Mutations in an antibody Fv directed at toxin ParE1/3/4

The Fv covered a helical face of toxin ParE1/3/4 from Methylobacteriaceae, together with neighboring strands and loops. This surface combined a largely nonpolar patch with an arginine and several acidic side chains. All structures and outcomes described here were predicted computationally, and binding was never measured.

Target sequence: MTIRTTRRANLDLIEIYMSGAVKFGNAHAEHYYAGLKTLLALLEERPQMARLRDEFVRPVRLYPYRAHVVAYIEQADGILIVRVLHGRQNWARHLT

Starting Fv: VH: EVQLLQSGAELVRPGALVKLSCKASGFTSGVTLIHWVKQRPEQGLEWFGWIALEYGITIYDPKFQGKASITADTSSNTAYLQLSSLTSEDTAVYYCAGYNLKSSRYYYWGQGTSVTVSS VL: DVLMTQTPLSLPVSLGDQASISCRSSQSLLNSNGTNFLEWYLQKPGQSPKLLIYKASNRASGVPDRFSGSGSGTDFTLKISRVEAEDLGVYYCFQGSPLPFTFGGGTKLEIK

The predicted pose of the binder on its target:
């Protein structure tokens, strides 16, 4: 089972870490990111936990993590993380 | 040895609030997942949420959001279940069940906590 | 929610009999990697549930080989090849994907 990330998802993850470190300090950023990685591992173990959302241009599964939402799709050998965005963002704009 | 120790029985009035605990011990590393399961008298099992103990990541059955609040204290390896606005429908045994993400696929179950809501 | 339907509700047996318990889900539990998140539990009177089978067909550690799980998608079966007294109790199936996770209604295995 493999967790893959798109280029945009990698940039999202970097921004989350860097923004958290600036705002709350390195220890908080490390803990927040470690929790996020733990969630990604849980989604990879059970990819269908989140329902498939087909109201976007491409169907995607969305799962909340604190102030963010993880967007992913199921693959044959794991999951692909499409985006990780703040929960207030317009998802239609970012998933097209 | 891995062990889940739950808090003692509760006898409470309708409308009250109760907080149950589930202390995990014997886990050496990795992420501990604590599931919460309800069993009403002479009835079946109902899952309603879990928490990743070390990081406080929670998942709820939407039907239990507002009724149940699942939290954790990482310094004591303890998960908590708070039940609010209690009614007779909340009279049940509440189990915690633990799973360690890294080590094995065993589920370890606590002994259960009986909650009785009585006027 | 995924509805998990167990049959029969009660299964009277004599010791040494074969027993078969069915669990049907309202939607497929088969993941794209070929696994089914379906578990079987036994709850003896006055005790906590204990895991017997995970991912439809894998015996948990310490579970005797007279227990076997089979099935895929929406239709699953637990078999006990030779029932012993320690096997008596209520059997539950459980699905662990998708959310919310749900149990079947239970099957009571009891002496005739």
């Amino acid at each position: 089972m493999t967790i893959r990330t798109t280029r945009r998802a990698n940039l999202d993850l970097i921004e989350i870490y860097m923004s958290g470190a600036v705002k709350f300090g390195n220890a908080h950023a490390e803990h927040y990111y470690a929790g996020l990685k733990t969630l990604l591992a849980l989604l990879e173990e059970r990819p269908q936990m989140a329902r498939l959302r087909d109201e976007f241009v491409r169907p995607v599964r969305l799962y909340p993590y604190r102030a963010h939402v993880v967007a992913y799709i199921e693959q044959a050998d794991g999951i692909l993380i499409v985006r990780v965005l703040h929960g207030r963002q317009n998802w239609a704009r970012h998933l097209t | 040895e891995v062990q889940l120790l739950q808090s003692g029985a509760e006898l409470v009035r309708p409308g009250a609030l109760v907080k149950l605990s589930c202390k995990a011990s014997g886990f050496t590393s990795g992420v501990t997942l604590i599931h919460w399961v309800k069993q009403r008298p002479e009835q079946g099992l109902e899952w309603f949420g879990w928490i990743a103990l070390e990081y406080g990541i929670t998942i709820y059955d939407p039907k239990f959001q507002g009724k149940a609040s699942i939290t954790a204290d990482t310094s004591s390896n303890t998960a908590y279940l708070q039940l609010s606005s209690l009614t007779s429908e909340d009279t049940a045994v509440y189990y915690c069940a633990g799973y360690n993400l890294k080590s094995s696929r065993y589920y370890y179950w606590g002994q259960g906590t009986s909650v009785t809501v009585s006027s | 929610d995924v509805l998990m339907t167990q049959t029969p509700l009660s299964l009277p047996v004599s010791l040494g009999d074969q027993a078969s318990i069915s669990c049907r889900s309202s939607q497929s539990l088969l993941n794209s990697n070929g696994t089914n998140f379906l578990e079987w539990y036994l709850q003896k009177p006055g005790q906590s549930p204990k895991l017997l089978i995970y991912k439809a067909s894998n015996r948990a550690s310490g579970v005797p080989d007279r227990f076997s799980g089979s099935g895929s998608g929406t239709d699953f079966t637990l078999k006990i090849s030779r029932v012993e007294a320690e096997d008596l109790g209520v059997y539950y199936c459980f699905q662990g994907s998708p959310l919310p996770f749900t149990f079947g209604g239970g099957t009571k295995l009891e002496i005739k």

The prefixes H: and L: mark the antibody's heavy and light chains, each numbered sequentially; unprefixed residues belong to the target. Each design was built on the running best, initially the starting Fv, and compared with it.

L:Phe37→Gly removed a CDR-L1 ring that rested against Glu45 and Arg46. The mutation was predicted to be strongly deleterious. The complex could not be modelled reliably, perhaps because the interface or the loop itself needed a bulky side chain here.

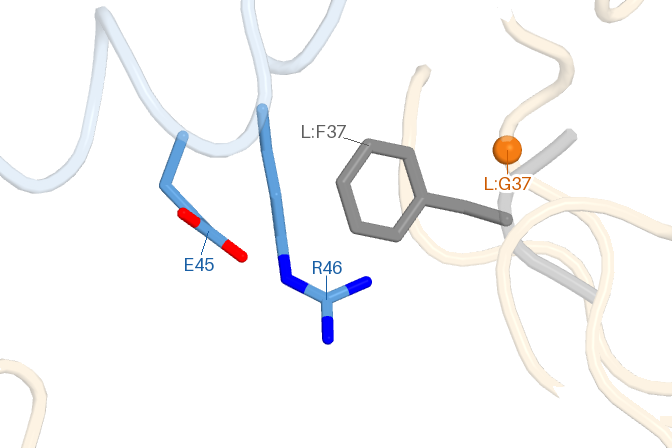
L:Phe37→Gly beside Glu45 and Arg46, with the old side chain gray, the new one orange and target residues blue. The close-ups each come from a single predicted structure, whose polar contacts are dashed; a bond that most other predictions lack is treated as absent in the text.

L:Ser32→Thr altered a CDR-L1 residue that hydrogen-bonded to Glu74 and the Gln75 backbone. Its predicted effect was neutral. Threonine, which retains a hydroxyl, kept the bonds to Glu74 and traded the Gln75 bond for packing against Gln75 and Ala76, while L:Asn33 lost contact with Met1.

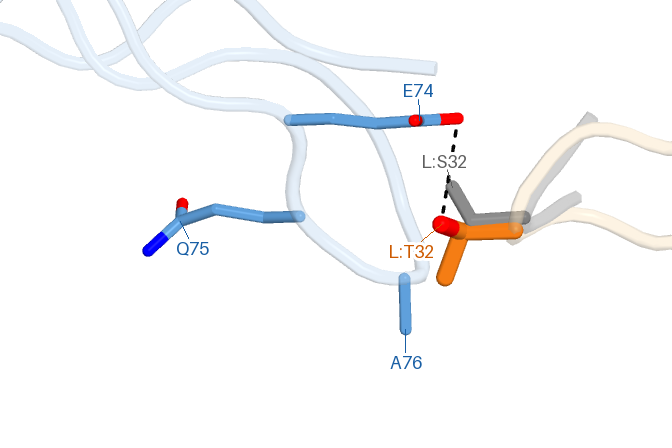
L:Ser32→Thr with Glu74, Gln75 and Ala76.

H:Tyr55→Leu replaced a CDR-H2 ring that lay across His31, Ala34, Gly35 and Thr38, at a position that also made a backbone hydrogen bond to Arg66. This was expected to reduce affinity sharply. No dependable binding mode emerged; branched leucine probably could not cover this flat stretch of helix as tyrosine had.

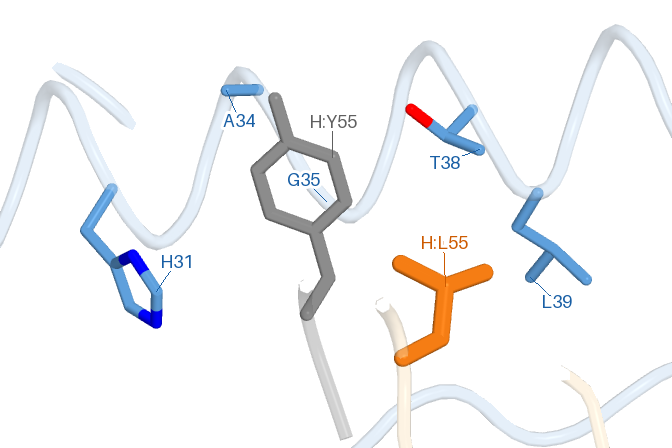
L-shaped branching aside, H:Tyr55→Leu is shown with His31, Ala34, Gly35, Thr38 and Leu39.

In H:Leu101→Met + L:Ser32→Ala + L:Ser97→Arg, the original residues respectively contacted Leu42, bonded to Glu74 and Gln75, and grazed Arg46, Gln48 and Met49. The combination was predicted to be highly deleterious and gave no reliable complex. Losing the L:Ser32 hydroxyl or placing a positive charge near Arg46 could have contributed, but the effects were inseparable.

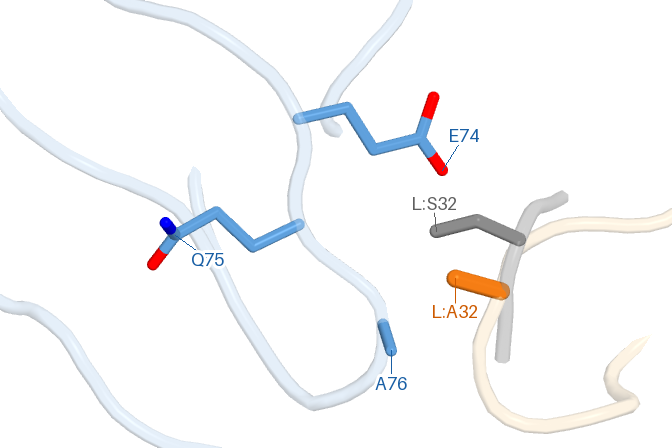
L:Ser32→Ala with Glu74, Gln75 and Ala76.

L:Asn31→Asp put a negative charge at a CDR-L1 position that touched Gln48. It was expected to enhance affinity and became the running best. Aspartate contacted both Pro47 and Gln48, and L:Asn33 gained a hydrogen bond to the Gly78 backbone, suggesting a better-seated loop.

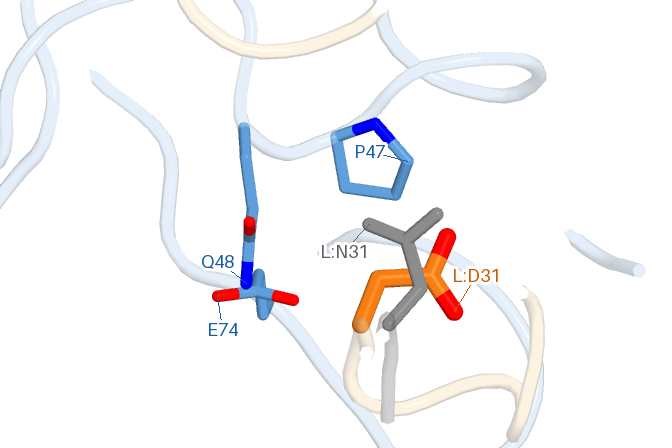
L:Asn31→Asp with Pro47, Gln48 and Glu74.

H:Lys102→Tyr + L:Asn33→Arg + L:Phe37→His changed a lysine that skimmed Glu44, the asparagine contacting Met1 and Gly78, and the ring against Glu45 and Arg46. The set was predicted to be neutral and was not retained. The arginine formed a salt bridge with Glu44 and bonded to the Glu44 and Glu45 backbone, the tyrosine met Ala41, and the histidine kept only Arg46, which also paired with L:Glu39. These gains may have been offset as L:Asp31 came near the like-charged Glu74 and L:Ser32 lost its Gln75 bond.

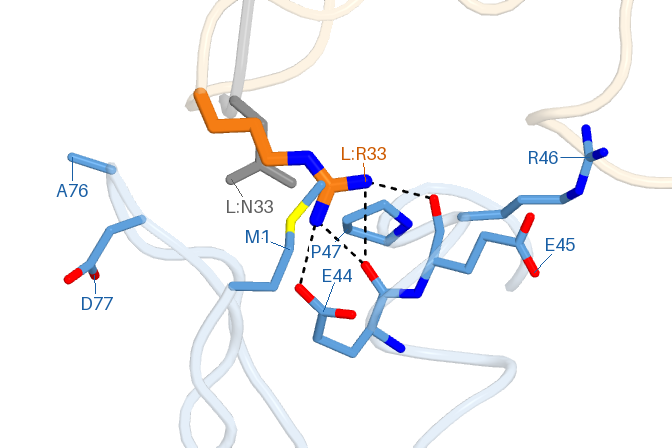
L:Asn33→Arg amid Met1, Glu44, Glu45, Pro47 and Asp77.

H:Gly56→Ser + L:Asn33→Arg + L:Phe37→His joined the same light-chain pair to a change at a CDR-H2 glycine with no stable target contact. This design was predicted to be beneficial and became the running best. The light chain made the same gains and losses as before, and H:Ile57 left Gly35. Since H:Ser56 formed no lasting contact, the interface did not readily explain why this set fared better than the previous one.

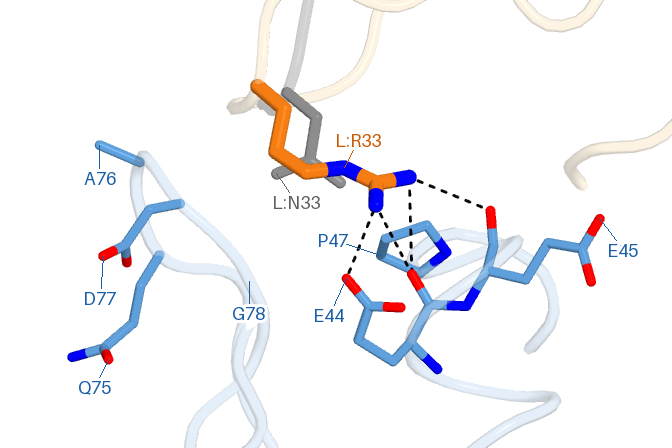
L:Asn33→Arg with Glu44, Glu45, Pro47, Asp77 and Gly78.

H:Leu33→Trp + H:Tyr99→His + L:Leu99→Ser replaced residues that respectively touched Leu42, hydrogen-bonded to Glu45, and lay against Met49 with a backbone bond to it. Together they were expected to reduce affinity. Tryptophan added Thr38 and L:Lys55 paired with Glu45, but histidine lost the Glu45 bond and serine the Met49 backbone bond. H:Ile57 also left Leu39 and H:Ile59 left Met49, so looser nonpolar packing may have contributed.

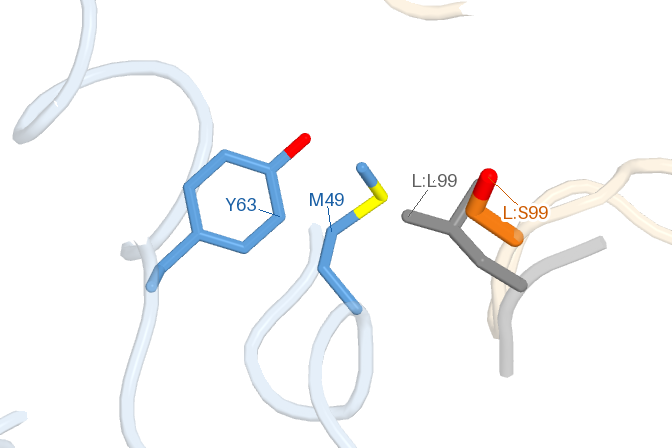
L:Leu99→Ser with Met49 and Tyr63.

H:Lys102→Tyr + H:Ser104→Pro + L:Pro98→Ile involved two CDR-H3 residues then without stable target contacts and a CDR-L3 proline that brushed Gln48 and Met49. The trio was expected to enhance affinity and was carried forward as the running best. The new side chains touched the target lightly at most. L:Ser97 gained a hydrogen bond to Gln48, while L:His37 and L:Glu39 disengaged from Arg46. Altered loop conformation was a plausible cause, though no single mutation could be credited.

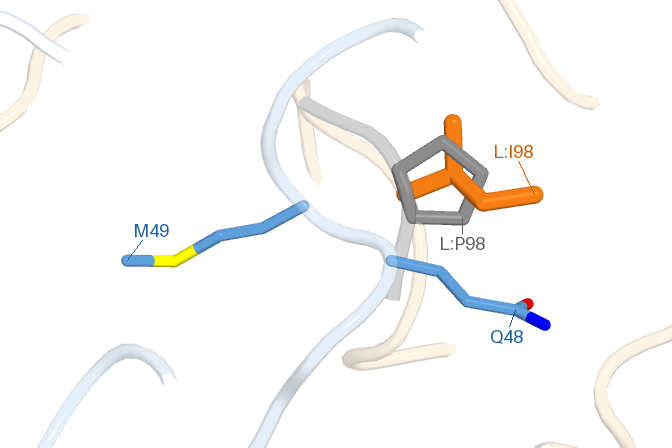
L:Pro98→Ile with Gln48 and Met49.

L:Asp31→Ser + L:Ser32→Pro + L:Arg33→Ala rewrote the stretch that contacted Pro47 and Gln48, bonded to Glu74, and engaged Glu44, Glu45, Asp77 and Gly78. A large reduction in affinity was predicted. Serine and alanine made only glancing contacts, and proline, lacking both a hydroxyl and a backbone NH, touched Glu74 without bonding. New contacts from L:His37 to Glu45 and Arg46 apparently could not compensate.

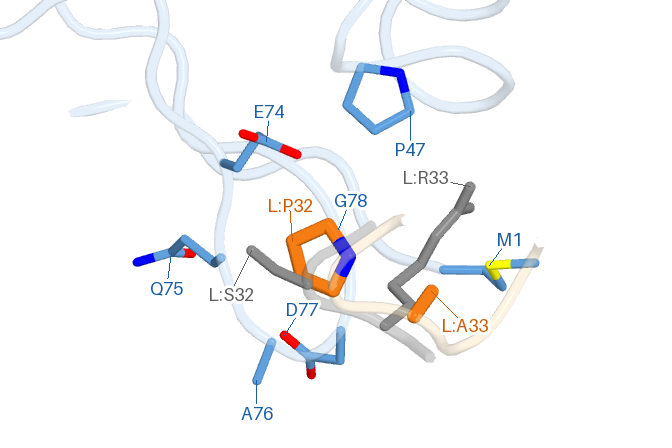
L:Arg33→Ala and L:Ser32→Pro with Met1, Pro47, Glu74, Asp77 and Gly78.

L:Arg33→Asp reversed the charge of the residue that paired with Glu44 and bonded to the Glu44 and Glu45 backbone. This lone mutation was predicted to be severely deleterious. Aspartate touched only Met1, and H:Tyr99 and H:Leu101 both lost Glu45, despite new hydrogen bonds from nearby CDR-L1 residues. A short, negative side chain probably suited neither the reach nor the acidity of this site.

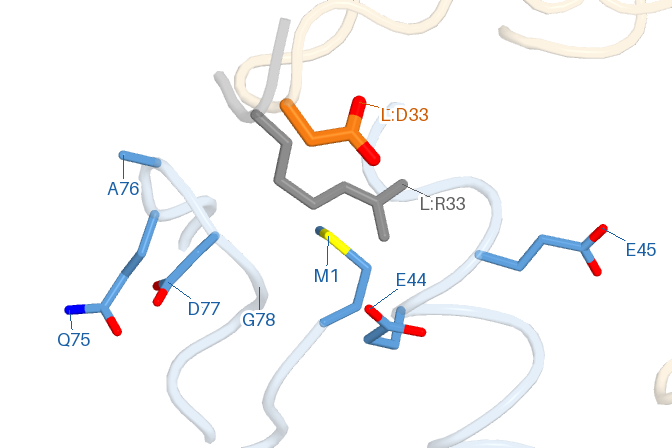
L:Arg33→Asp with Met1, Glu44, Glu45 and Asp77.

H:Glu54→Gln + H:Ile57→Val + H:Tyr106→Lys changed a glutamate that grazed His31, an isoleucine against Thr38, Leu39 and Tyr65, and a tyrosine without stable target contact. The prediction was neutral. Valine kept Leu39 and exchanged its other partners for Gly35, while glutamine and lysine stayed unengaged. A slightly smaller hydrophobic residue thus seemed acceptable at H:57.

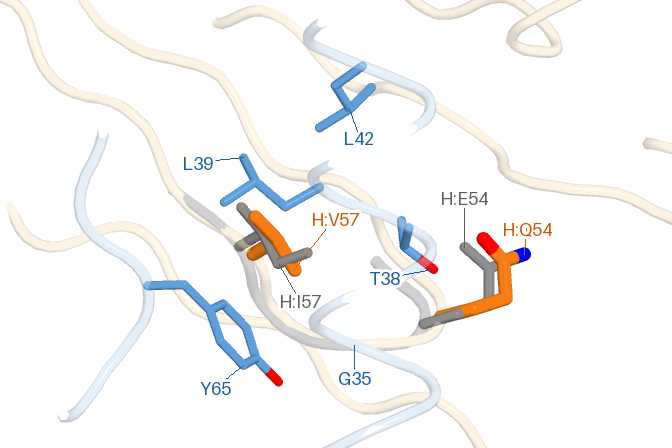
H:Ile57→Val and H:Glu54→Gln with Gly35, Thr38, Leu39, Leu42 and Tyr65.

H:Glu54→Gln + H:Thr58→Val + L:Thr35→Ile altered residues that respectively brushed His31, brushed Tyr63 and made no persistent contact. Affinity was expected to remain about the same. None of the replacements engaged the target, consistent with their peripheral positions.

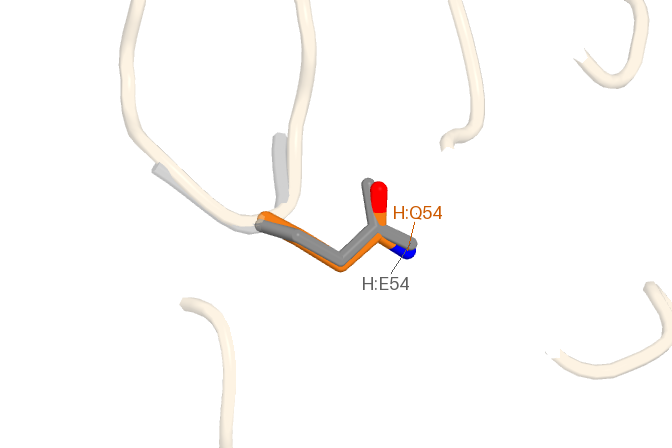
H:Glu54→Gln, with no target residue near enough to be drawn.

H:Tyr55→Phe + L:Asp31→Tyr + L:Phe101→Leu changed the ring on the His31 to Thr38 stretch, the aspartate at Pro47 and Gln48, and a CDR-L3 ring against Arg46 and Met49. The design was predicted to be strongly deleterious. With no trustworthy complex to inspect, the lost hydroxyl, the added CDR-L1 bulk and the lost CDR-L3 ring all remained possible causes.

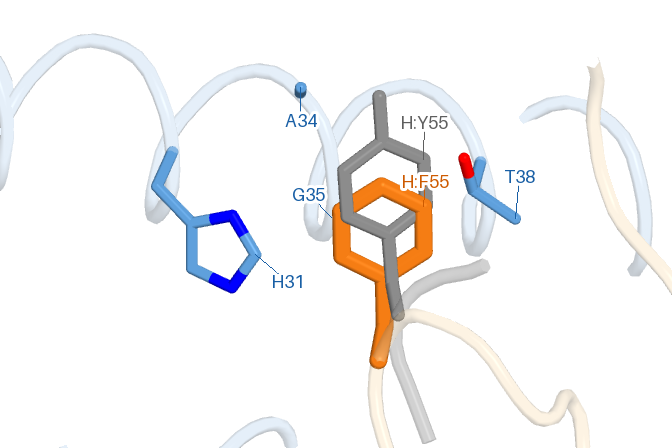
H:Tyr55→Phe with His31, Ala34, Gly35 and Thr38.

H:Trp50→Asn + H:Ile57→Met + H:Leu101→Val replaced the tryptophan then against Arg46, the isoleucine on Thr38, Leu39 and Tyr65, and the leucine on Ala41, Leu42 and Glu45. These mutations were expected to reduce affinity greatly. Methionine preserved the isoleucine's contacts, but asparagine lost the target and valine only grazed Ala41. H:Tyr99 and L:Phe101 also lost Arg46, although L:Glu39 paired with it. The two shortened side chains were the likelier causes.

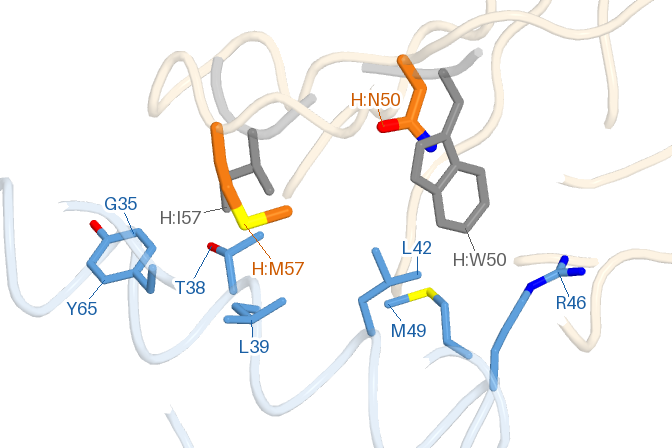
H:Ile57→Met and H:Trp50→Asn with Thr38, Leu39, Leu42, Arg46 and Tyr65.

H:Tyr99→Lys + L:Leu99→Val + L:Phe101→Gly changed the tyrosine bonded to Glu45 and Arg46, the leucine on Met49, and the ring against Arg46 and Met49. The predicted effect was highly deleterious. Valine kept Met49, but glycine made no stable contact and lysine put a positive charge beside Arg46. H:Trp50 and L:Asp31 also lost contacts. Charge repulsion and a cavity left by the ring were plausible explanations.

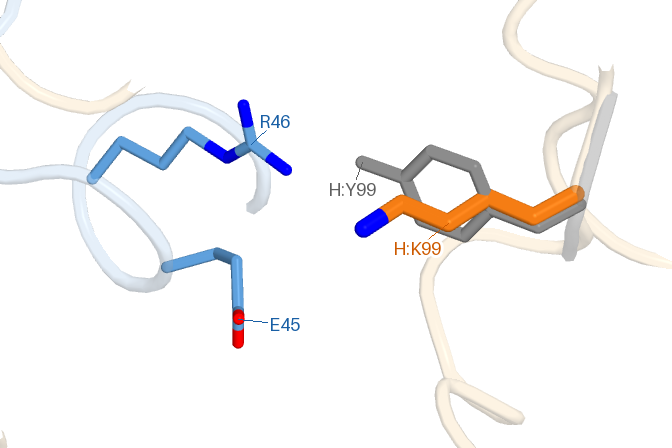
H:Tyr99→Lys with Glu45 and Arg46.

The best design overall carried H:Gly56→Ser + H:Lys102→Tyr + H:Ser104→Pro + L:Asn31→Asp + L:Asn33→Arg + L:Phe37→His + L:Pro98→Ile. Its interface was modelled with confidence, and it was expected to enhance affinity greatly over the starting Fv.

Final Fv: VH: EVQLLQSGAELVRPGALVKLSCKASGFTSGVTLIHWVKQRPEQGLEWFGWIALEYSITIYDPKFQGKASITADTSSNTAYLQLSSLTSEDTAVYYCAGYNLYSPRYYYWGQGTSVTVSS VL: DVLMTQTPLSLPVSLGDQASISCRSSQSLLDSRGTNHLEWYLQKPGQSPKLLIYKASNRASGVPDRFSGSGSGTDFTLKISRVEAEDLGVYYCFQGSILPFTFGGGTKLEIK

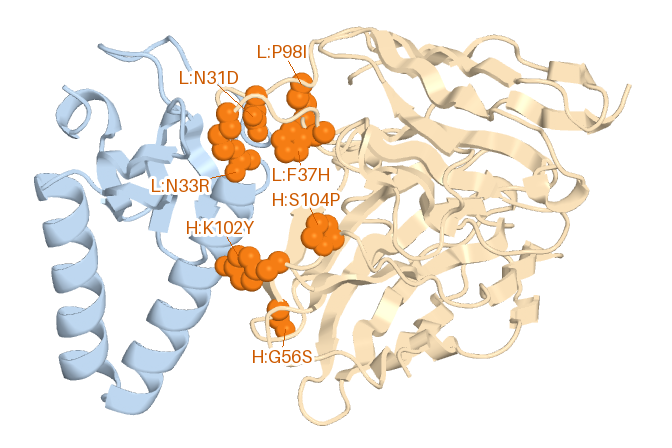
The final complex, with the target pale blue, the Fv pale orange and side chains differing from the start as orange spheres.

The predictions favored tyrosine at H:55 over the helix, and hydrophobic side chains at H:57 and H:101 against Leu39 and Leu42. Around Glu45, Arg46 and Met49, they favored keeping the aromatic H:Trp50, H:Tyr99 and L:Phe101, together with L:Leu99, although these and the hydrophobic pair were changed only in combinations. In CDR-L1, they favored aspartate at L:31 beside Pro47 and Gln48, a small hydroxyl-bearing residue at L:32 for Glu74, arginine at L:33 for Glu44, and a ring at L:37. They argued against leucine at H:55, glycine at L:37 and negative charge at L:33 and, less directly, against shrinking central side chains or adding positive charge next to Arg46.